# Shaping a nanobody against mannose-6-phosphate isomerase

The target is a cupin-superfamily mannose-6-phosphate isomerase from Actinomycetes.

Target sequence: MAYYFPGADGVERSFSGVTIRNLIAGPERTVSVAAVNLDGVHPPSISKLSDRAYYIIHGEVEVTVGSETFVASSGDAVFVPKTTRHSLVGKAEYVVVNVPPFDPSAEEAAD

Starting nanobody, numbered sequentially along the chain: EVQLVESGGGLVQPGRSLTLSCAASGFSVSDYAMTWYRQAPGKQRELVAFIHNRIISYADSVKGRFTISRDNAKNSIYLQMNSLRPEDTALYYCAAINPEKATFSNLGIYWGQGTQVTVSS

Here is the predicted structure of the unmutated complex.
């Protein structure tokens, strides 16, 4: 089992204003970690599986979790319980942690 | 129907100013994430300025020179461009995203037709 994940080795994927670099991933672990650059809108979504924590490294983002909306900036954290609708809008760099690990099959678009 | 109409572009000398306007219809600019983009010849389209609710951000290359603003009564956004440089020459686009209907596979970006800004001696 690997313990060290150099940022330069992270696999990047981009989706219209969202760039995700996966650092710790895979179903064999208890947690996943990704670094994200957001430049615009992270659409409303729901994880059916994972609790999710965001830590804002740089920038500012309006975060909606359930019915609550707040602005998160550098050094702030946001917790999103599983099955809870959330979205982020702004320009920011952040880390996202999923417990258990991110599973794309457990993601729903939130209407 | 959603429409975005940009205006205010033109040919100006370096160091001068221009104000771009984007008039929106079919939605309220206060409800959408509104963006100015630009595309220079041979380059990728880049974000210039963004406004959504209280959040305003700028590309590093324009910070301190450009100002985005919103007028809800006129349902418009503006880009005040000061201290213009030849490298600001580009086609400037207004763009809008409904943050509540966007998805990862389709942000649903509405684009204007663009307005040309040329900074030349």

Every structure and outcome here is a computed prediction, and none comes from measurement.

## CDR2 and CDR3 against the target's strands and loops

Is the binder substitution N53H an upgrade over the starting design? Yes, it is a predicted upgrade. In CDR2, asparagine hydrogen-bonds to target E62 and packs against it, and histidine does the same. The ring may fit the glutamate better, though the contacts alone do not explain the gain. This variant becomes the template, the best design so far, on which new substitutions are made.

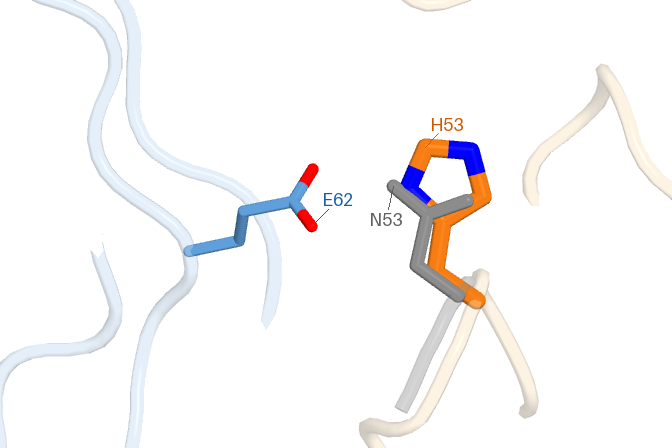
N53H beside target E62, with the old side chain in gray, the new one in orange and the target in blue. Only one of the repeated predictions is pictured each time, with dashes for its possible hydrogen bonds; the text goes by what most predictions agree on, which may be fewer bonds.

Does the variant with I97V and T103Y bind more tightly than the template? No, it is predicted to bind far less tightly. In the template's CDR3, I97 rests on target V41, while T103 only grazes target P43 and A109. The variant cannot be placed reliably on the target. A shorter side chain at 97 or a bulkier one at 103 could be responsible, and neither is kept.

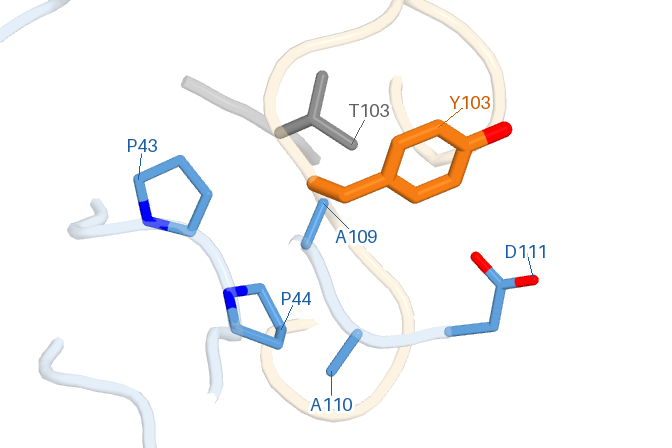
T103Y near target P43, P44, A109, A110 and D111.

Does binding survive F50N intact? No, modelled binding weakens sharply. Binder F50, in CDR2, lies against target G40, V89 and G90, whereas the asparagine variant finds no convincing position. Glycines and a valine offer a polar amide no side-chain partner, so the loss of nonpolar cover is a likely cause.

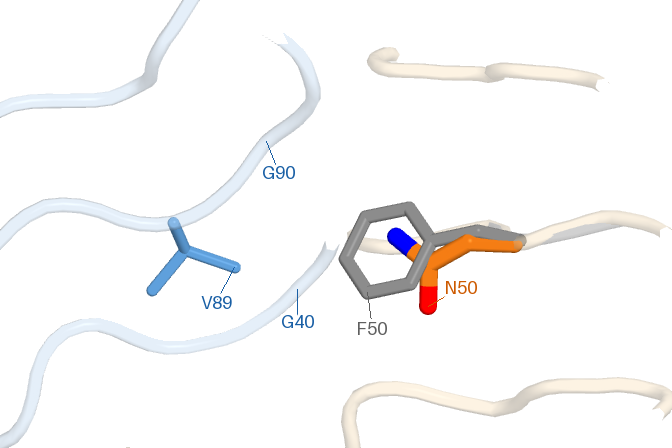
F50N overlaid on the template's pose, with target G40, V89 and G90.

Up, down or flat: how does Y58R affect binding? Flat, in the prediction. Tyrosine and arginine at this CDR2 position both merely brush target K91, probably too lightly for the added positive charge to matter. The template keeps Y58.

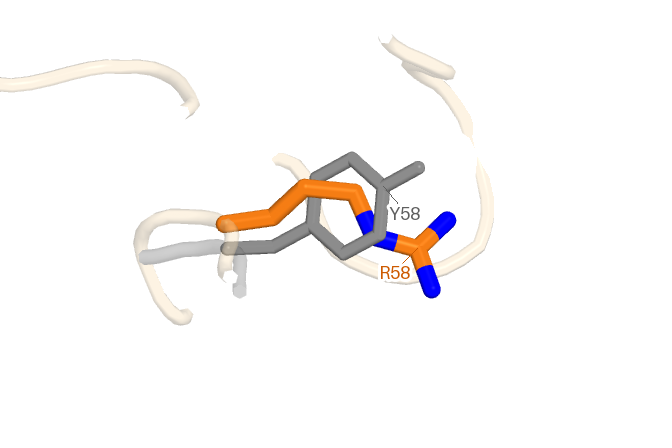
Y58R on the binder, with no target residue close enough to draw.

If we introduce T103A, does binding go down? Yes, predicted binding drops steeply. Binder T103 hardly reaches target P43 and A109, yet with alanine no dependable complex emerges. Such faint contacts do not explain the loss; perhaps threonine helps hold CDR3 in shape. Changing 103 alone is evidently enough to do harm, so the earlier pair says little about I97V.

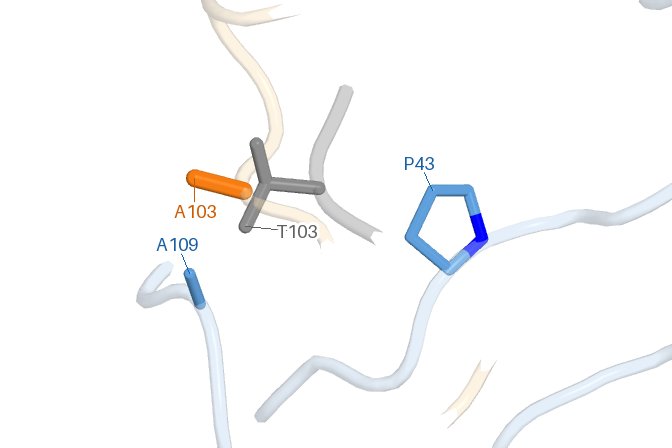
T103A beside target P43 and A109.

## Around target E62 and V89

How do A33L and H52Y together alter the way the binder recognises the target? Predicted recognition improves. In CDR1, A33 only skims target V41 and V89, while the longer leucine settles against target G40. In CDR2, H52 contacts target V89, and tyrosine reaches both V89 and E62.

The neighbours adjust too: binder P99 gains contact with target V89, binder F50 loses it, and binder I97 leaves target V41. The larger side chains plausibly fill the interface better, but neither can take the credit alone. Both join N53H in the template.

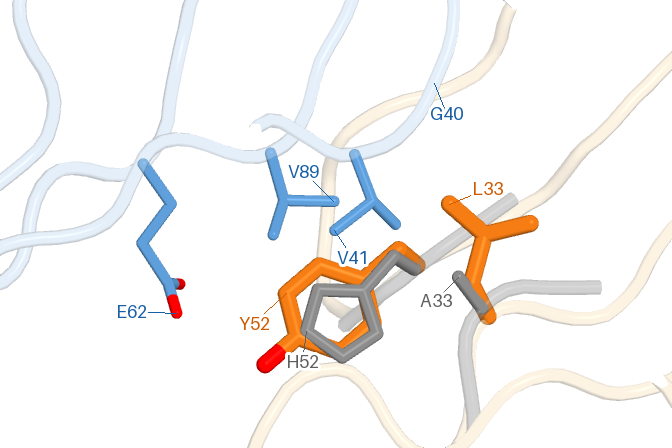
H52Y and A33L with target G40, V41, E62 and V89.

Is H53R an upgrade over the template? No, it is a predicted downgrade. Histidine both hydrogen-bonds to target E62 and lies against it; arginine replaces these contacts with a salt bridge. Opposite charges look attractive, but ordering a long, flexible side chain and stripping water from it may cost more than the pairing returns.

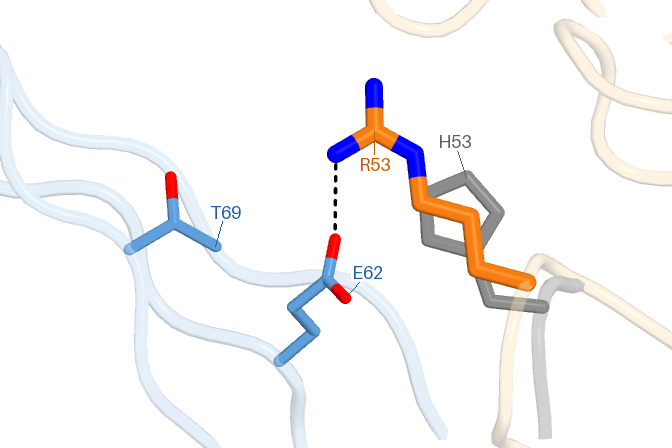
H53R with target E62 and T69.

Does the Y52L variant bind more tightly than the template? No, it is expected to bind much less tightly. Tyrosine spans target E62 and V89, but leucine retains only V89. Binder L33 also comes away from target G40, and binder P99 from target V89, which suggests that the ring supports the packing around it.

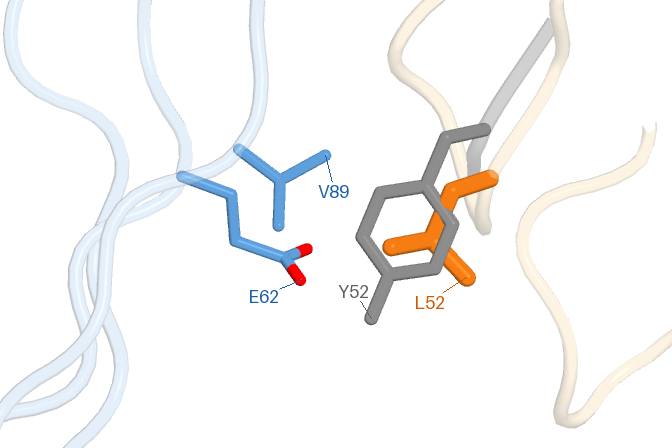
Y52L with target E62 and V89.

## The loop at target S16

Does binding survive L107P intact? Yes, computed binding is about the same. Leucine and proline at this CDR3 position both rest on target S16, and binder F104 picks up a contact with target V18. The loop seems to accept proline's restricted backbone, but the extra contact brings no clear benefit, so L107 stays.

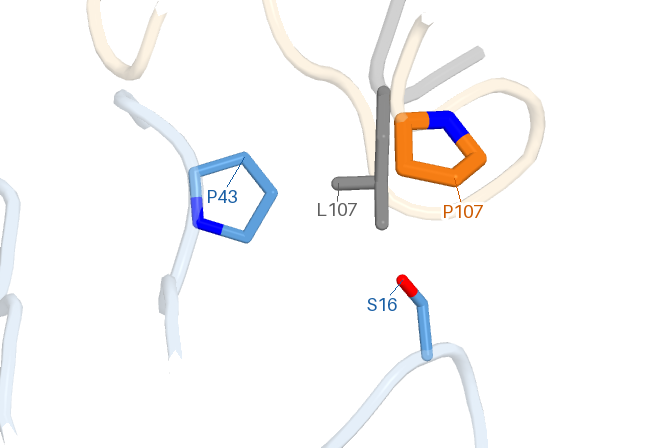
L107P with target S16 and P43.

## The strands at target E60 and K91 and their neighbours

Do I55K and P99F together send binding up, send it down or leave it flat? Far down, by prediction. Binder I55 in CDR2 nestles against target V61, E62 and G90, and P99 in CDR3 meets target V89. The variant has no trustworthy bound arrangement. Lysine may bring charge into a closely packed spot, or phenylalanine may crowd or reshape CDR3; the two effects cannot be separated.

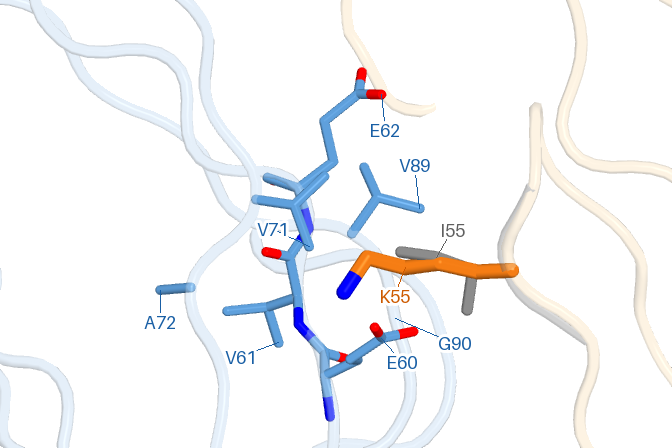
I55K overlaid on the template's pose, among target residues including E60, V61, E62 and G90.

If we introduce H53Y, does binding go down? Yes, modelled binding falls a long way. Tyrosine still leans on target E62 but lacks histidine's hydrogen bond to it. Taken with asparagine and arginine, this suggests that binder position 53 favors a compact side chain able to pack and hydrogen-bond at once.

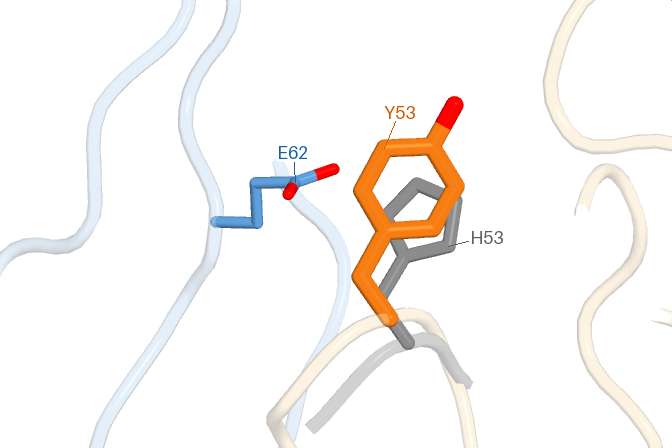
H53Y beside target E62.

How do L33T and R54M alter recognition of the target? Predicted recognition worsens. Threonine gives up leucine's contact with target G40 and only grazes target V41 and V89. In CDR2, R54 forms a salt bridge with target E60 and rests on target V71, whereas methionine makes no lasting contact. Binder P99 also loses target V89. The reduced packing, the missing charge pair or both could account for the decline.

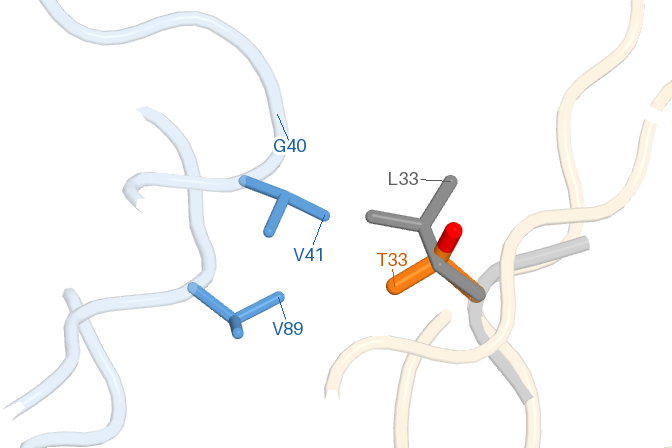
L33T with target G40, V41 and V89.

Is Y58D an upgrade over the template? No, it is predicted to be a sideways move. Aspartate, like tyrosine, makes only glancing contact with target K91, despite its complementary charge. Since neither charge makes a clear difference, binder position 58 appears peripheral, and tyrosine remains.

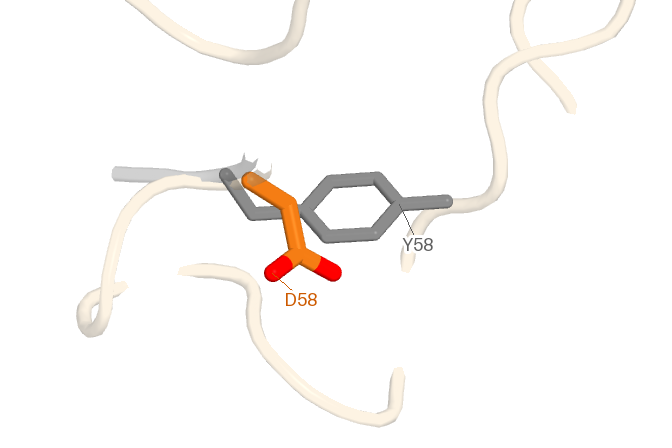
Y58D on the binder, with no target residue near enough to show.

Does the Y52M variant hold the target more tightly than the template does? No, less tightly, as modelled. Methionine keeps tyrosine's contact with target V89 but misses E62. Binder L33 gains target V41, while binder P99 loses target V89. The setback is milder than with leucine, perhaps because methionine is more adaptable, but neither matches the reach of the ring.

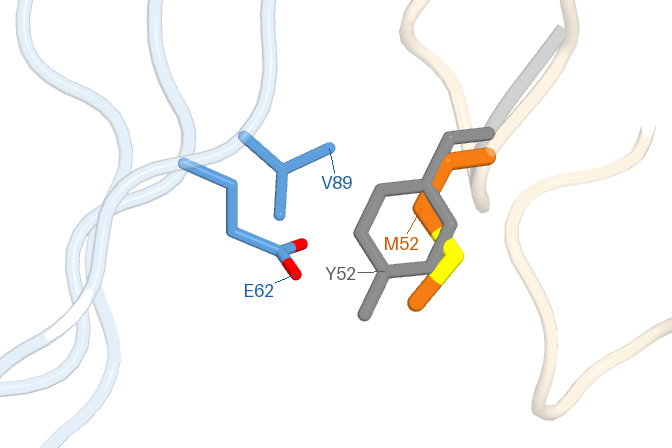
Y52M with target E62 and V89.

## The surface around target G40 and G90

Does binding survive L33I intact? Yes, it is expected to hold about level. Isoleucine sits on target V41 and V89, where leucine sits on G40. Binder I55 shifts from target V61 and E62 to E60, and binder P99 loses target V89. One nonpolar arrangement seems to replace another of similar worth, and the template retains L33.

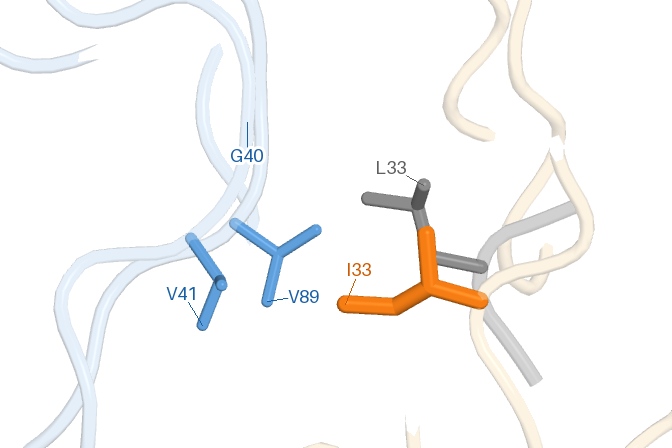
L33I with target G40, V41 and V89.

Up, down or flat: what does L33K do to binding? Down, by a large predicted margin. Leucine lies against target G40, but the lysine variant yields no credible docking. Because leucine and isoleucine both serve here, the likely problem is burying a charge beside the target's glycine and valines.

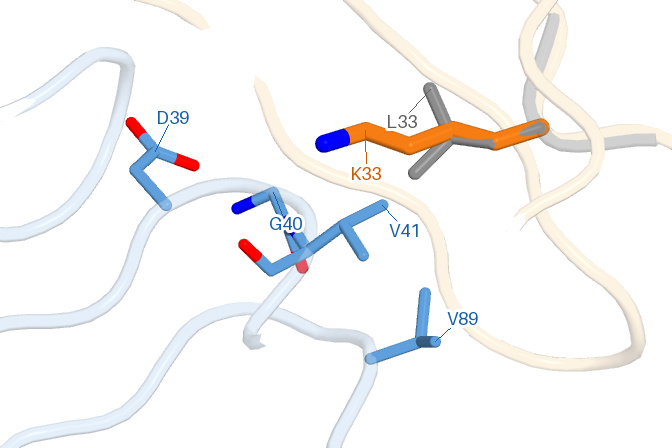
L33K overlaid on the template's pose, with target D39, G40, V41 and V89.

If we introduce F50L, does binding go down? No, predicted binding goes up substantially. Phenylalanine in this template touches target D39, G40 and G90, while leucine keeps only G90. Around it, binder L33 gains target V89, framework residue L47 meets target D39, and binder I55 trades target E62 for E60.

A smaller side chain may let these neighbours settle closer. Asparagine is also smaller and fares badly in an earlier template, so staying nonpolar probably matters as well. F50L enters the template.

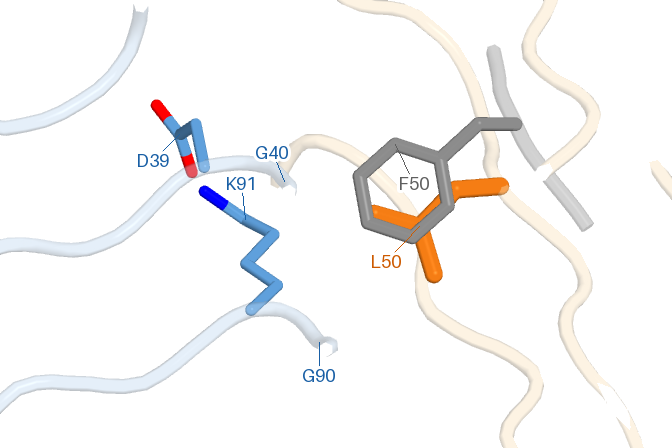
F50L with target D39, G40, G90 and K91.

How does S57Y alter the way the binder recognises the target? Computed recognition worsens greatly. The small CDR2 serine fits against target K91, and with tyrosine the binder's placement becomes uncertain. There may simply be too little room for a ring, and S57 stays.

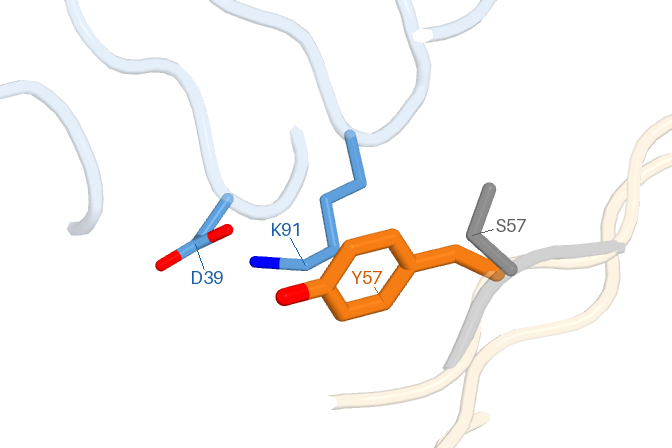
S57Y overlaid on the template's pose, with target D39 and K91.

## The whole interface

The best design carries A33L, F50L, H52Y and N53H. Its complex is modelled with confidence, and it is predicted to bind far better than the starting nanobody.

Final sequence: EVQLVESGGGLVQPGRSLTLSCAASGFSVSDYLMTWYRQAPGKQRELVALIYHRIISYADSVKGRFTISRDNAKNSIYLQMNSLRPEDTALYYCAAINPEKATFSNLGIYWGQGTQVTVSS

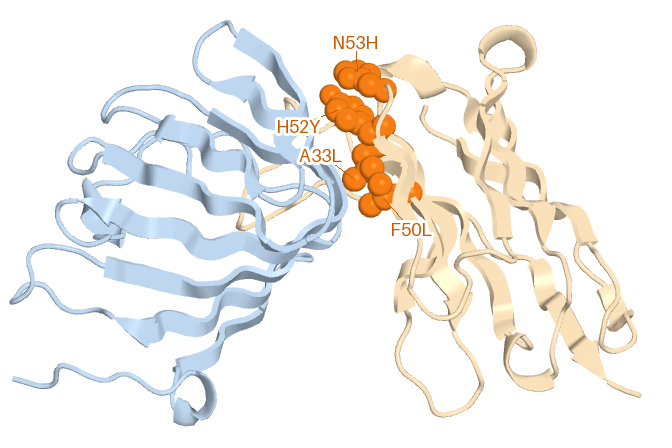
The final complex, with the target in pale blue, the binder in pale orange and the side chains that differ from the start as orange spheres.

The predictions favor medium-sized nonpolar side chains over target G40, V41, V89 and G90: leucine or isoleucine at binder position 33, and leucine at 50. Toward target E62, they favor tyrosine at binder position 52, which also reaches target V89, and a hydrogen-bonding histidine at 53. Alongside, binder I55 covers target E60, V61 and V71, and a small S57 suits target K91.

They also favor leaving CDR3 as it is. Its I97 and P99 meet target V41, A102 meets target P43, and E100 pairs with target R85. Binder F104 lies against target F15, H42 and P43 and makes a backbone hydrogen bond to target S16. None of these binder residues is changed on its own, so their individual worth is uncertain, but T103 appears important despite its faint contacts.

Binder position 58 tolerates either charge, and 107 accepts proline, without gain. For predicted binding, the choices to avoid are lysine at 33, a small polar residue at 50, aliphatic replacements at 52, long or bulky residues at 53, a large ring at 57 and the loss of threonine at 103.